Side-chain requirements of a nanobody against a Silvimonas DUF2185 protein

The binder covers a surface of the Silvimonas DUF2185 domain-containing protein where strands bearing aromatic and valine side chains meet loops and a short helical stretch, with acidic residues nearby. All structures and binding effects described here come from computation, and none is an experimental measurement.

The target sequence is: MASSENQNNEQLDAKYSAHCIVSNRVLKDGARVGFLYREAADRDDDSGWCITAGDESQDYMDDVTNVSYVTLSAVLKCDSTIMNLLDSEVGAEYVRVGSSALFVRA

The starting nanobody is: QVQLQESGGGLVQAGGSLRLSCAASGRTDDILGMGWFRQAPGKEREFVATVFFEEDLTVYADFVKGRFTLSRDNAKNMVYLQMNSLKPEDTAVYYCGATARSKSGGRPYLTFYWGQGTQVTVSS

Predicted structure:
Amino acid sequence: MASSENQNNEQLDAKYSAHCIVSNRVLKDGARVGFLYREAADRDDDSGWCITAGDESQDYMDDVTNVSYVTLSAVLKCDSTIMNLLDSEVGAEYVRVGSSALFVRA
Amino acid sequence: QVQLQESGGGLVQAGGSLRLSCAASGRTDDILGMGWFRQAPGKEREFVATVFFEEDLTVYADFVKGRFTLSRDNAKNMVYLQMNSLKPEDTAVYYCGATARSKSGGRPYLTFYWGQGTQVTVSS
Repeated sequence: MASSENQNNEQLDAKYSAHCIVSNRVLKDGARVGFLYREAADRDDDSGWCITAGDESQDYMDDVTNVSYVTLSAVLKCDSTIMNLLDSEVGAEYVRVGSSALFVRA
Repeated sequence: QVQLQESGGGLVQAGGSLRLSCAASGRTDDILGMGWFRQAPGKEREFVATVFFEEDLTVYADFVKGRFTLSRDNAKNMVYLQMNSLKPEDTAVYYCGATARSKSGGRPYLTFYWGQGTQVTVSS
């Protein structure tokens, strides 16, 4: 018997199965997404998205132990406010406005 | 690098007004937006208002409730915060902030620049 939460997670997993690079600030440390951008990808399982809290130093992001390669659904379970942005084309970049749910195109 | 210089802070009685100014200099072409944050003693820094230049979009924190107005110079290097109907609860150090987009090694990233802060004190 699946709860409503389990059914919602199954729907997310099915729709958002492509992978992304995500900062462990978001995935593991509970930070909200603050900056995300989409690059070209050469694999079908890679969405091209790079998703960050936006406050990471360059050295932090350059260290491969500080990022993870996970499904978009895993990131949406951490922060669902980016969902409407994920169908944007390659080259899209977004910045969160203050502490709101609103993003602007960078 | 971007440098931010605040001015306009001071002491004012409750109900009064102050106008804060922030000038940006240096490599300003990469600045996406500028705004204001504040920090009262013993509290975390909190968002007050930000304008994003390309979108011409200004966003205010809920506590502002129309008392503060963020504006900018057409040159995009200056922002102003007009603070009206000031309350003792508005007492804080006010920081100008700028969000810049940069690229290093082909990867875009954000850099946040902060001014030194300007003290606003509202007496009852």

Residues are numbered sequentially along each chain, without an antibody numbering scheme. Each step makes one or more swaps in the parent sequence, meaning the best design so far, and is judged against it.

The first step, L110M in CDR3, is predicted to be harmful. The binder's Leu110 rests against Phe35 and Val95 on the target's strands, whereas the methionine variant cannot be placed reliably. Methionine is also hydrophobic, but its flexible, unbranched chain may fill this space less well. Leucine stays.

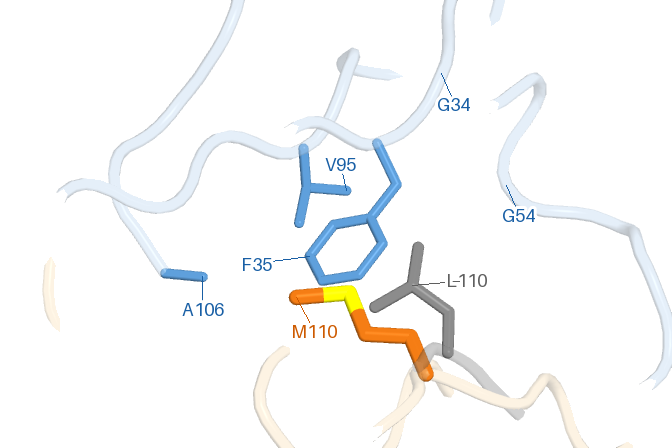
L110M overlaid on the earlier pose near target Phe35 and Val95, with the old side chain in gray, the new one in orange and target residues in blue. These views use one predicted model apiece and draw its polar contacts as dashes; some don't hold up in repeat predictions, and the text doesn't count them.

With Y109H, also in CDR3, the nanobody is much less likely to bind, by the model. Tyr109 lies against the target's helical Gln58, and with histidine there the model settles on no clear complex. A smaller, more polar ring probably offers too little packing surface. The swap is dropped.

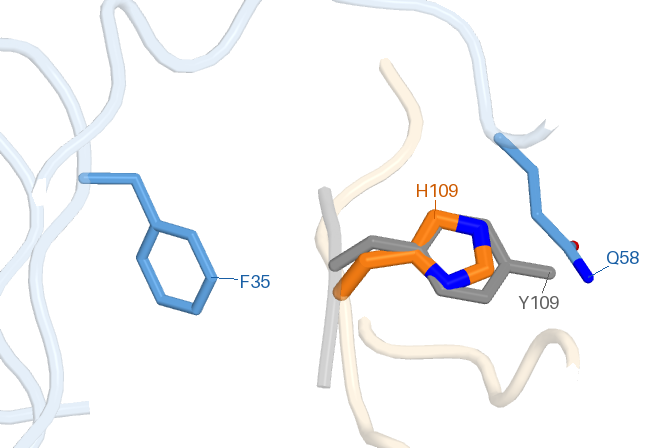
Y109H superimposed on the earlier pose, with target Phe35 and Gln58.

E55K reverses a charge in CDR2 and is predicted to be harmful. Glu55 touches the target's Val104, and the lysine variant has no dependable pose. That contact alone does not explain the loss, although repulsion from the neighbouring target Arg105 is plausible. The parent sequence is unchanged.

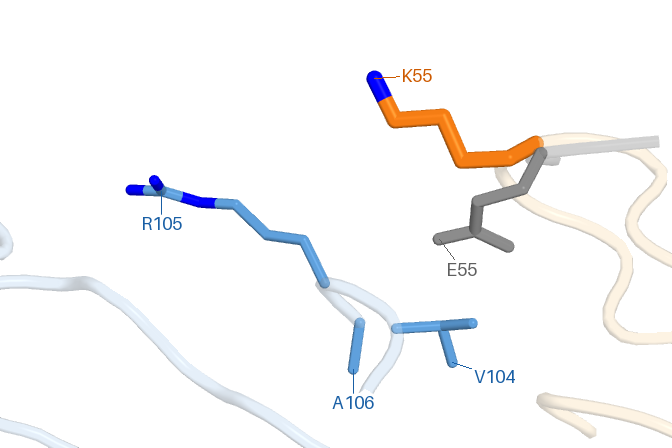
E55K beside target Val104, Arg105 and Ala106.

The CDR3 swap P108D is predicted to be very harmful. Pro108 nestles against the target's Phe35, Tyr37 and Glu93, but aspartate leaves the binding geometry uncertain. A short carboxylate would cover the aromatic rings poorly and bring negative charge close to Glu93, which may explain the result. Proline is retained.

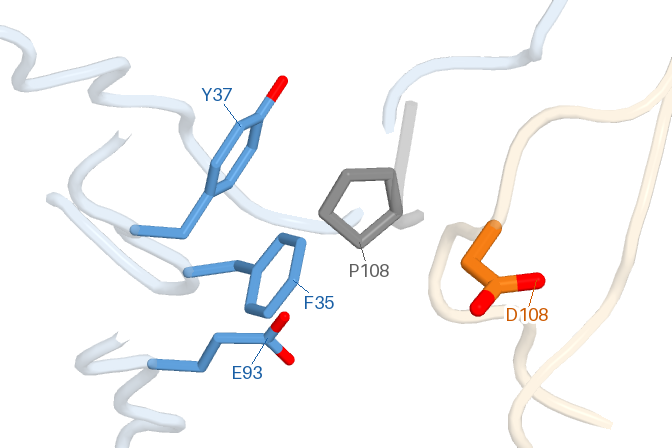
P108D laid onto the earlier pose, with target Phe35, Tyr37 and Glu93.

Next comes F112Y in CDR3, which is predicted to be harmless, with no real gain. Phe112 sits against the target's loop residue Gly54, while tyrosine only grazes it, and the binder's Pro108 loses contact with Glu93. The added hydroxyl finds no evident partner, and the swap is not carried forward.

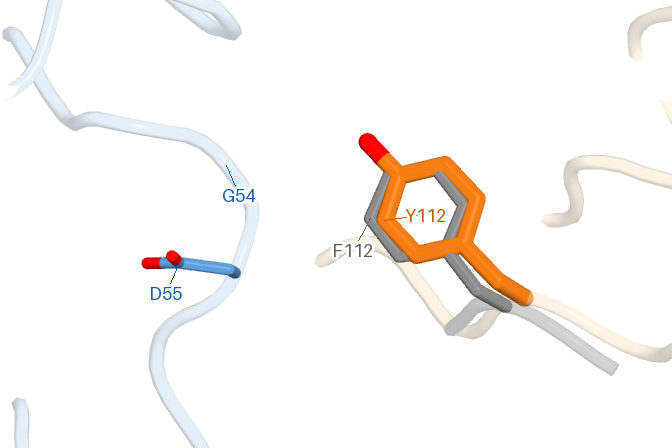
F112Y near target Gly54 and Asp55.

L110P makes the nanobody far less likely to bind, by the model. Leucine's contacts with the target's Phe35 and Val95 give way to an unresolved pose. Proline has a shorter reach and constrains the backbone, so it may both vacate the hydrophobic patch and distort CDR3. It is discarded.

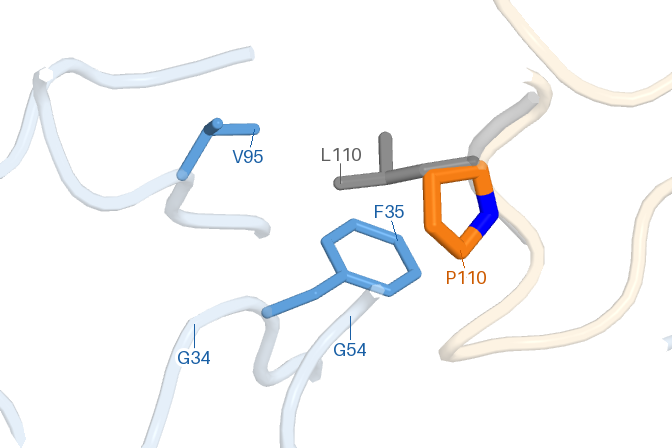
L110P overlaid on the earlier pose, with target Gly34, Phe35, Gly54 and Val95.

S102L, earlier in the same loop, is predicted to be helpful. Neither serine nor leucine touches the target consistently, so the contacts do not account for the gain. An effect on the shape of CDR3 is one possibility. Leu102 enters the parent sequence.

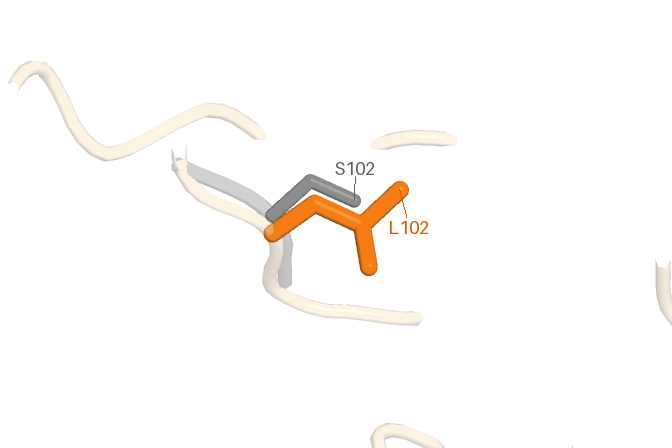
S102L, with no target residue near enough to be drawn.

For G106R, the predicted effect is strongly harmful. Gly106 in CDR3 has no regular partner on the target, yet the arginine variant cannot be positioned with confidence. Glycine allows backbone angles that other residues resist, and the loop may need that freedom here. Glycine stays.

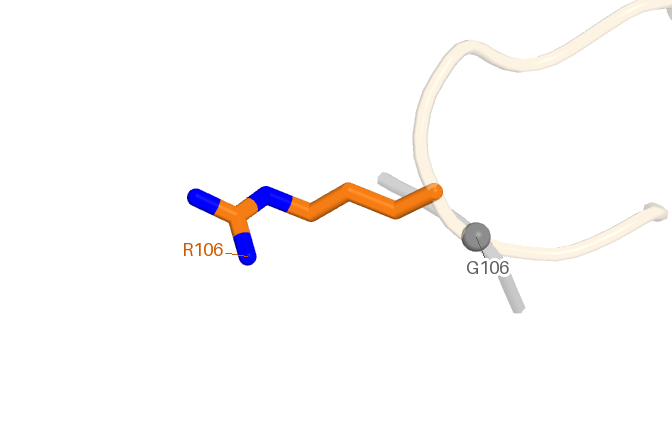
G106R superimposed on the earlier pose, with no target residue close enough to show.

The next step combines F52Y in CDR2 with R101N in CDR3, and the pair is predicted to be very harmful. In the parent sequence, Phe52 covers the target's Val95, Val97 and Val104, and Arg101 forms a salt bridge with its Glu93. The variant yields no trustworthy complex. Neutral asparagine cannot preserve the ion pair, which is a plausible cause, but this step does not separate the swaps. Both are set aside.

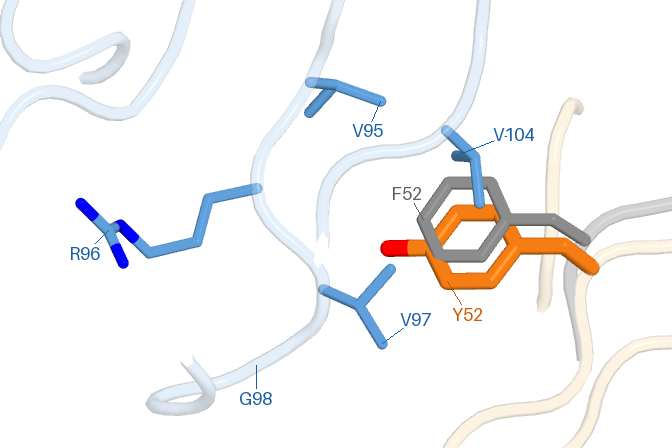
F52Y among target Val95, Arg96, Val97, Gly98 and Val104.

After R107E, binding is much less likely, by the model. Arg107 in CDR3 pairs with the target's helical Asp62, and the glutamate variant has no well-defined placement. The swap presumably turns attraction into repulsion along an acidic stretch that also includes target Asp59 and Asp63. Arginine is kept.

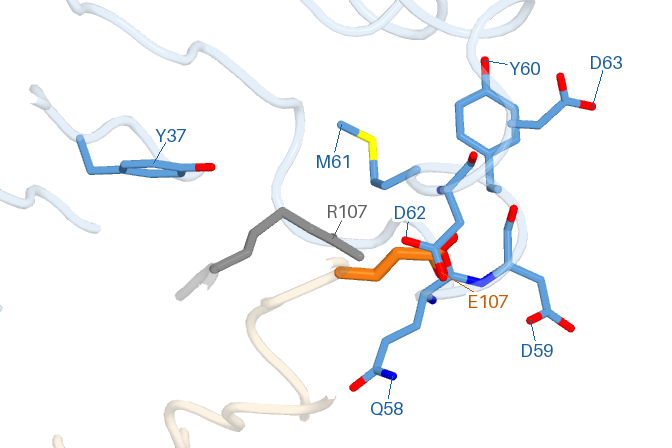
R107E laid onto the earlier pose, with target Tyr37 and the stretch from Gln58 to Asp63.

P108R is predicted to be helpful. Like proline, arginine lies against the target's Phe35 and Tyr37, but it adds a hydrogen bond from its backbone to Tyr37 and salt bridges with Glu39 and Glu93. Elsewhere, the binder's Glu54 reaches Ala106, Leu57 reaches Val104, and Arg101 now also leans against Glu93. Together with the aspartate result, this suggests a site suited to a long chain that can cross the rings and end in a positive charge. Arg108 joins the parent sequence.

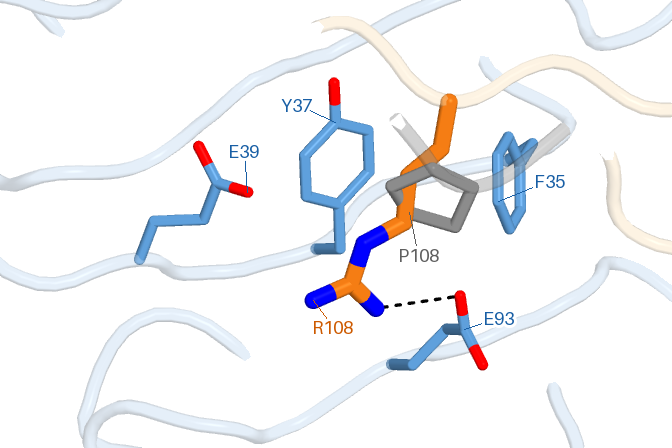
P108R with target Phe35, Tyr37, Glu39 and Glu93.

F52Y returns together with Y109F, and this variant is more likely to bind, by the model. Phe52 in the current parent sequence touches the target's Val97 and Val104; tyrosine keeps these, adds Val95 and hydrogen bonds to the backbone of Gly98. Phe109 gives up tyrosine's hydrogen bond to Gln58 but stays against that residue and extends to Met61. Meanwhile, the binder's Leu57 shifts from Val104 to Val97, and Ser104 releases Gln58.

Neither swap can take the credit alone, and both are carried forward. Their joint result casts suspicion on R101N in the earlier pairing, although the background has since changed.

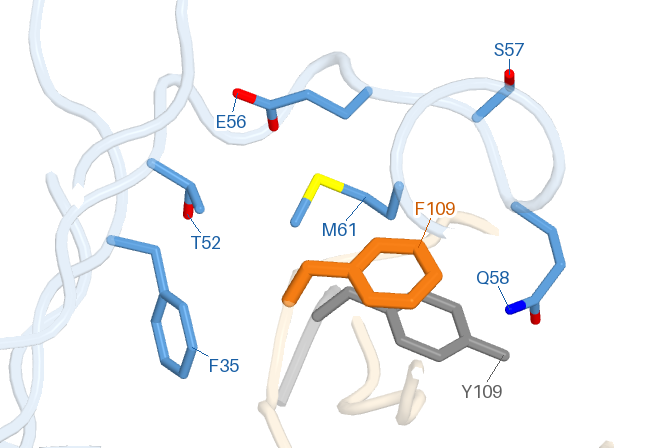
Y109F near target Phe35, Thr52, Gln58 and Met61.

Pairing L57E in CDR2 with L110D is predicted to be severely harmful. The binder's Leu57 touches the target's Val97, and Leu110 now meets Phe35 and Gly54. The variant adopts a different pose, in which Glu57 has no lasting partner and Asp110 lies against Tyr37, hydrogen bonding to it through its own backbone. Charges probably suit these nonpolar contacts badly, though their separate costs are unknown. Both leucines remain.

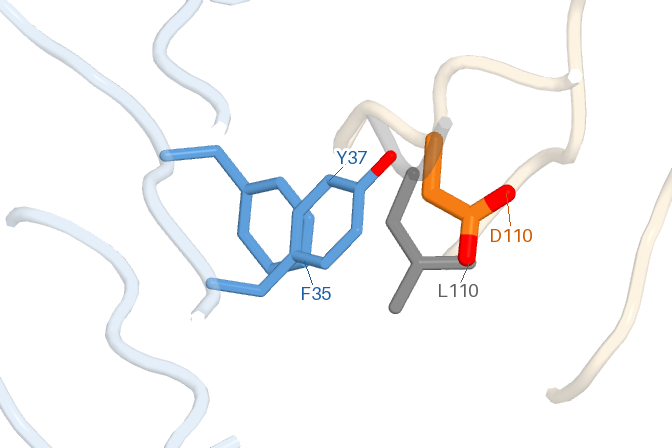
L110D with target Phe35 and Tyr37, the old binder laid onto the new pose.

With L57K and S104K together, the nanobody is less likely to bind, by the model. Lys57 touches the target's Val104 in place of Val97. In CDR3, Ser104 lies against Met61 and hydrogen bonds to the backbones of Met61 and Asp62, as well as to the Asp62 side chain, whereas lysine merely brushes Gln58. The target's Val95 also gains the binder's Leu110 as a neighbour and loses Tyr52. Losing serine's close polar fit could explain the decline, but the swaps are not isolated. Neither is kept.

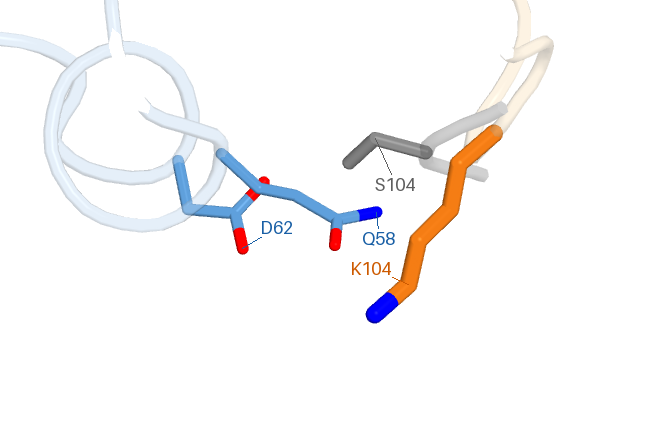
S104K near target Gln58 and Asp62, with the old binder superimposed on the new pose.

L110I is predicted to be helpful. Isoleucine meets the same target residues as leucine, Phe35 and Gly54, so no new partner explains the gain. Branching closer to the backbone may improve the fit or steady the loop, an inference consistent with the poorer results for methionine and proline. Ile110 becomes part of the parent sequence.

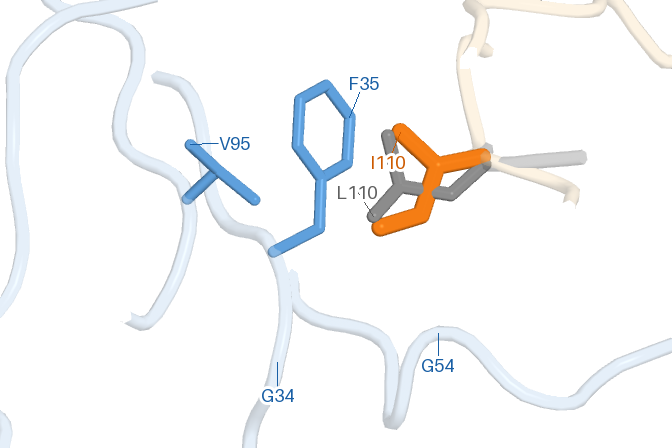
L110I beside target Gly34, Phe35, Gly54 and Val95.

The same exchange in CDR1, L32I, is predicted to be harmful. Leu32 rests against the target's Ala106, while isoleucine makes only a glancing contact with Val95. The binder's Tyr52 loses Val95 and its hydrogen bond to Gly98, and Glu54 loses Arg105. Phe47 gains Val97, Leu57 gains Val104, and Thr111 hydrogen bonds to the backbone of the target's Glu56, but these apparently do not compensate. Leucine is retained.

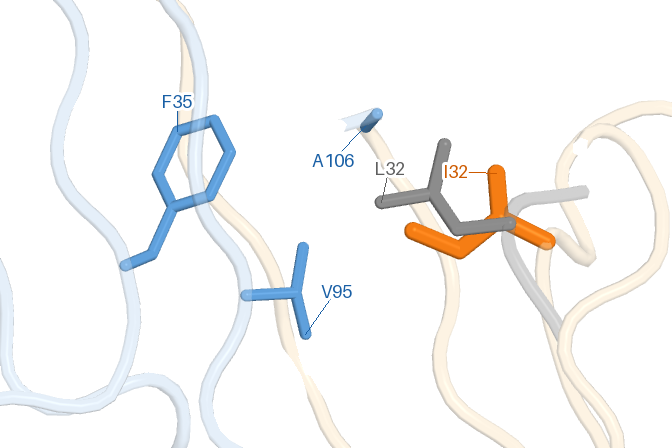
L32I with target Phe35, Val95 and Ala106.

Repeated in the current parent sequence, F112Y is predicted to be very harmful. Phe112 by now has no persistent target contact, whereas tyrosine reaches Gly54. The binder's Phe47 gains Gly98 and Thr111 hydrogen bonds to the Glu56 backbone, but Leu32 loses Ala106, Tyr52 loses Val95, and Glu54 loses Arg105. Since the swap was about neutral earlier, its cost seems to depend on context, perhaps through a shift that loosens CDR1 and CDR2. Phenylalanine stays.

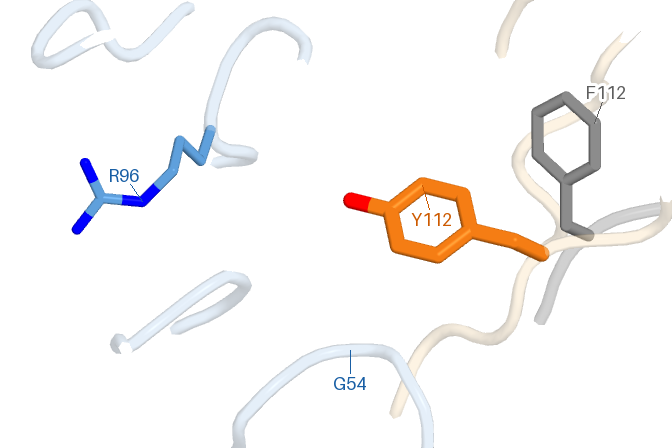
F112Y near target Gly54 and Arg96.

The best design overall carries F52Y, S102L, P108R, Y109F and I110 from the L110I swap. It is far more likely to bind than the starting nanobody, by the model, and its interface is predicted with confidence.

Its sequence is: QVQLQESGGGLVQAGGSLRLSCAASGRTDDILGMGWFRQAPGKEREFVATVYFEEDLTVYADFVKGRFTLSRDNAKNMVYLQMNSLKPEDTAVYYCGATARLKSGGRRFITFYWGQGTQVTVSS

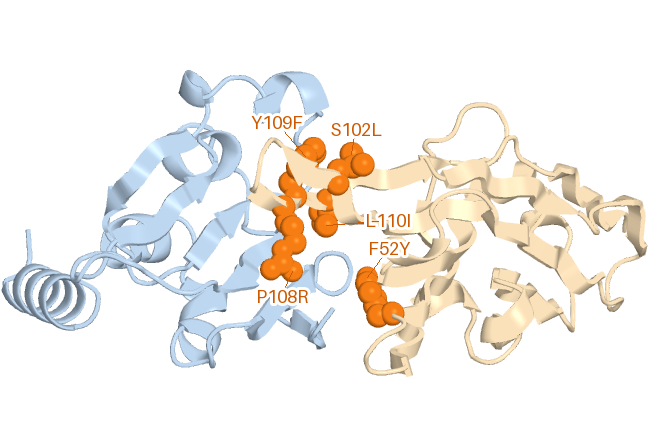
The final complex, with the target in pale blue, the binder in pale orange and side chains that differ from the start as orange spheres.

On the target's strands, the predictions favor hydrophobic cover with well-placed polar groups. The binder's Tyr52 spans Val95, Val97 and Val104 and hydrogen bonds to the Gly98 backbone, with Val59 also meeting Val97. Ile110 supplies a branched aliphatic chain against Phe35 and Gly54. Arg108 crosses Phe35 and Tyr37 and, like Arg101, pairs with the target's Glu93. At the target's C-terminal end, Leu32 meets Ala106, while Glu54 and Glu55 lie along Arg105.

At the helical stretch, the predictions favor a six-membered aromatic ring at binder position 109 against Gln58 and Met61, and a small hydrogen-bonding side chain at 104 beside Met61 and Asp62. They also favor Arg107, which ends up against the target's Ile21, and Leu102, Gly106 and Phe112, whose roles appear indirect. The changes they disfavor are acids at binder positions 107 and 108, lysine at 55, histidine at 109, methionine or proline at 110, arginine at 106, isoleucine at 32 and, in the final background, tyrosine at 112. Charges at 57, 104 and 110 and loss of Arg101 also look risky, though that evidence comes only from paired swaps.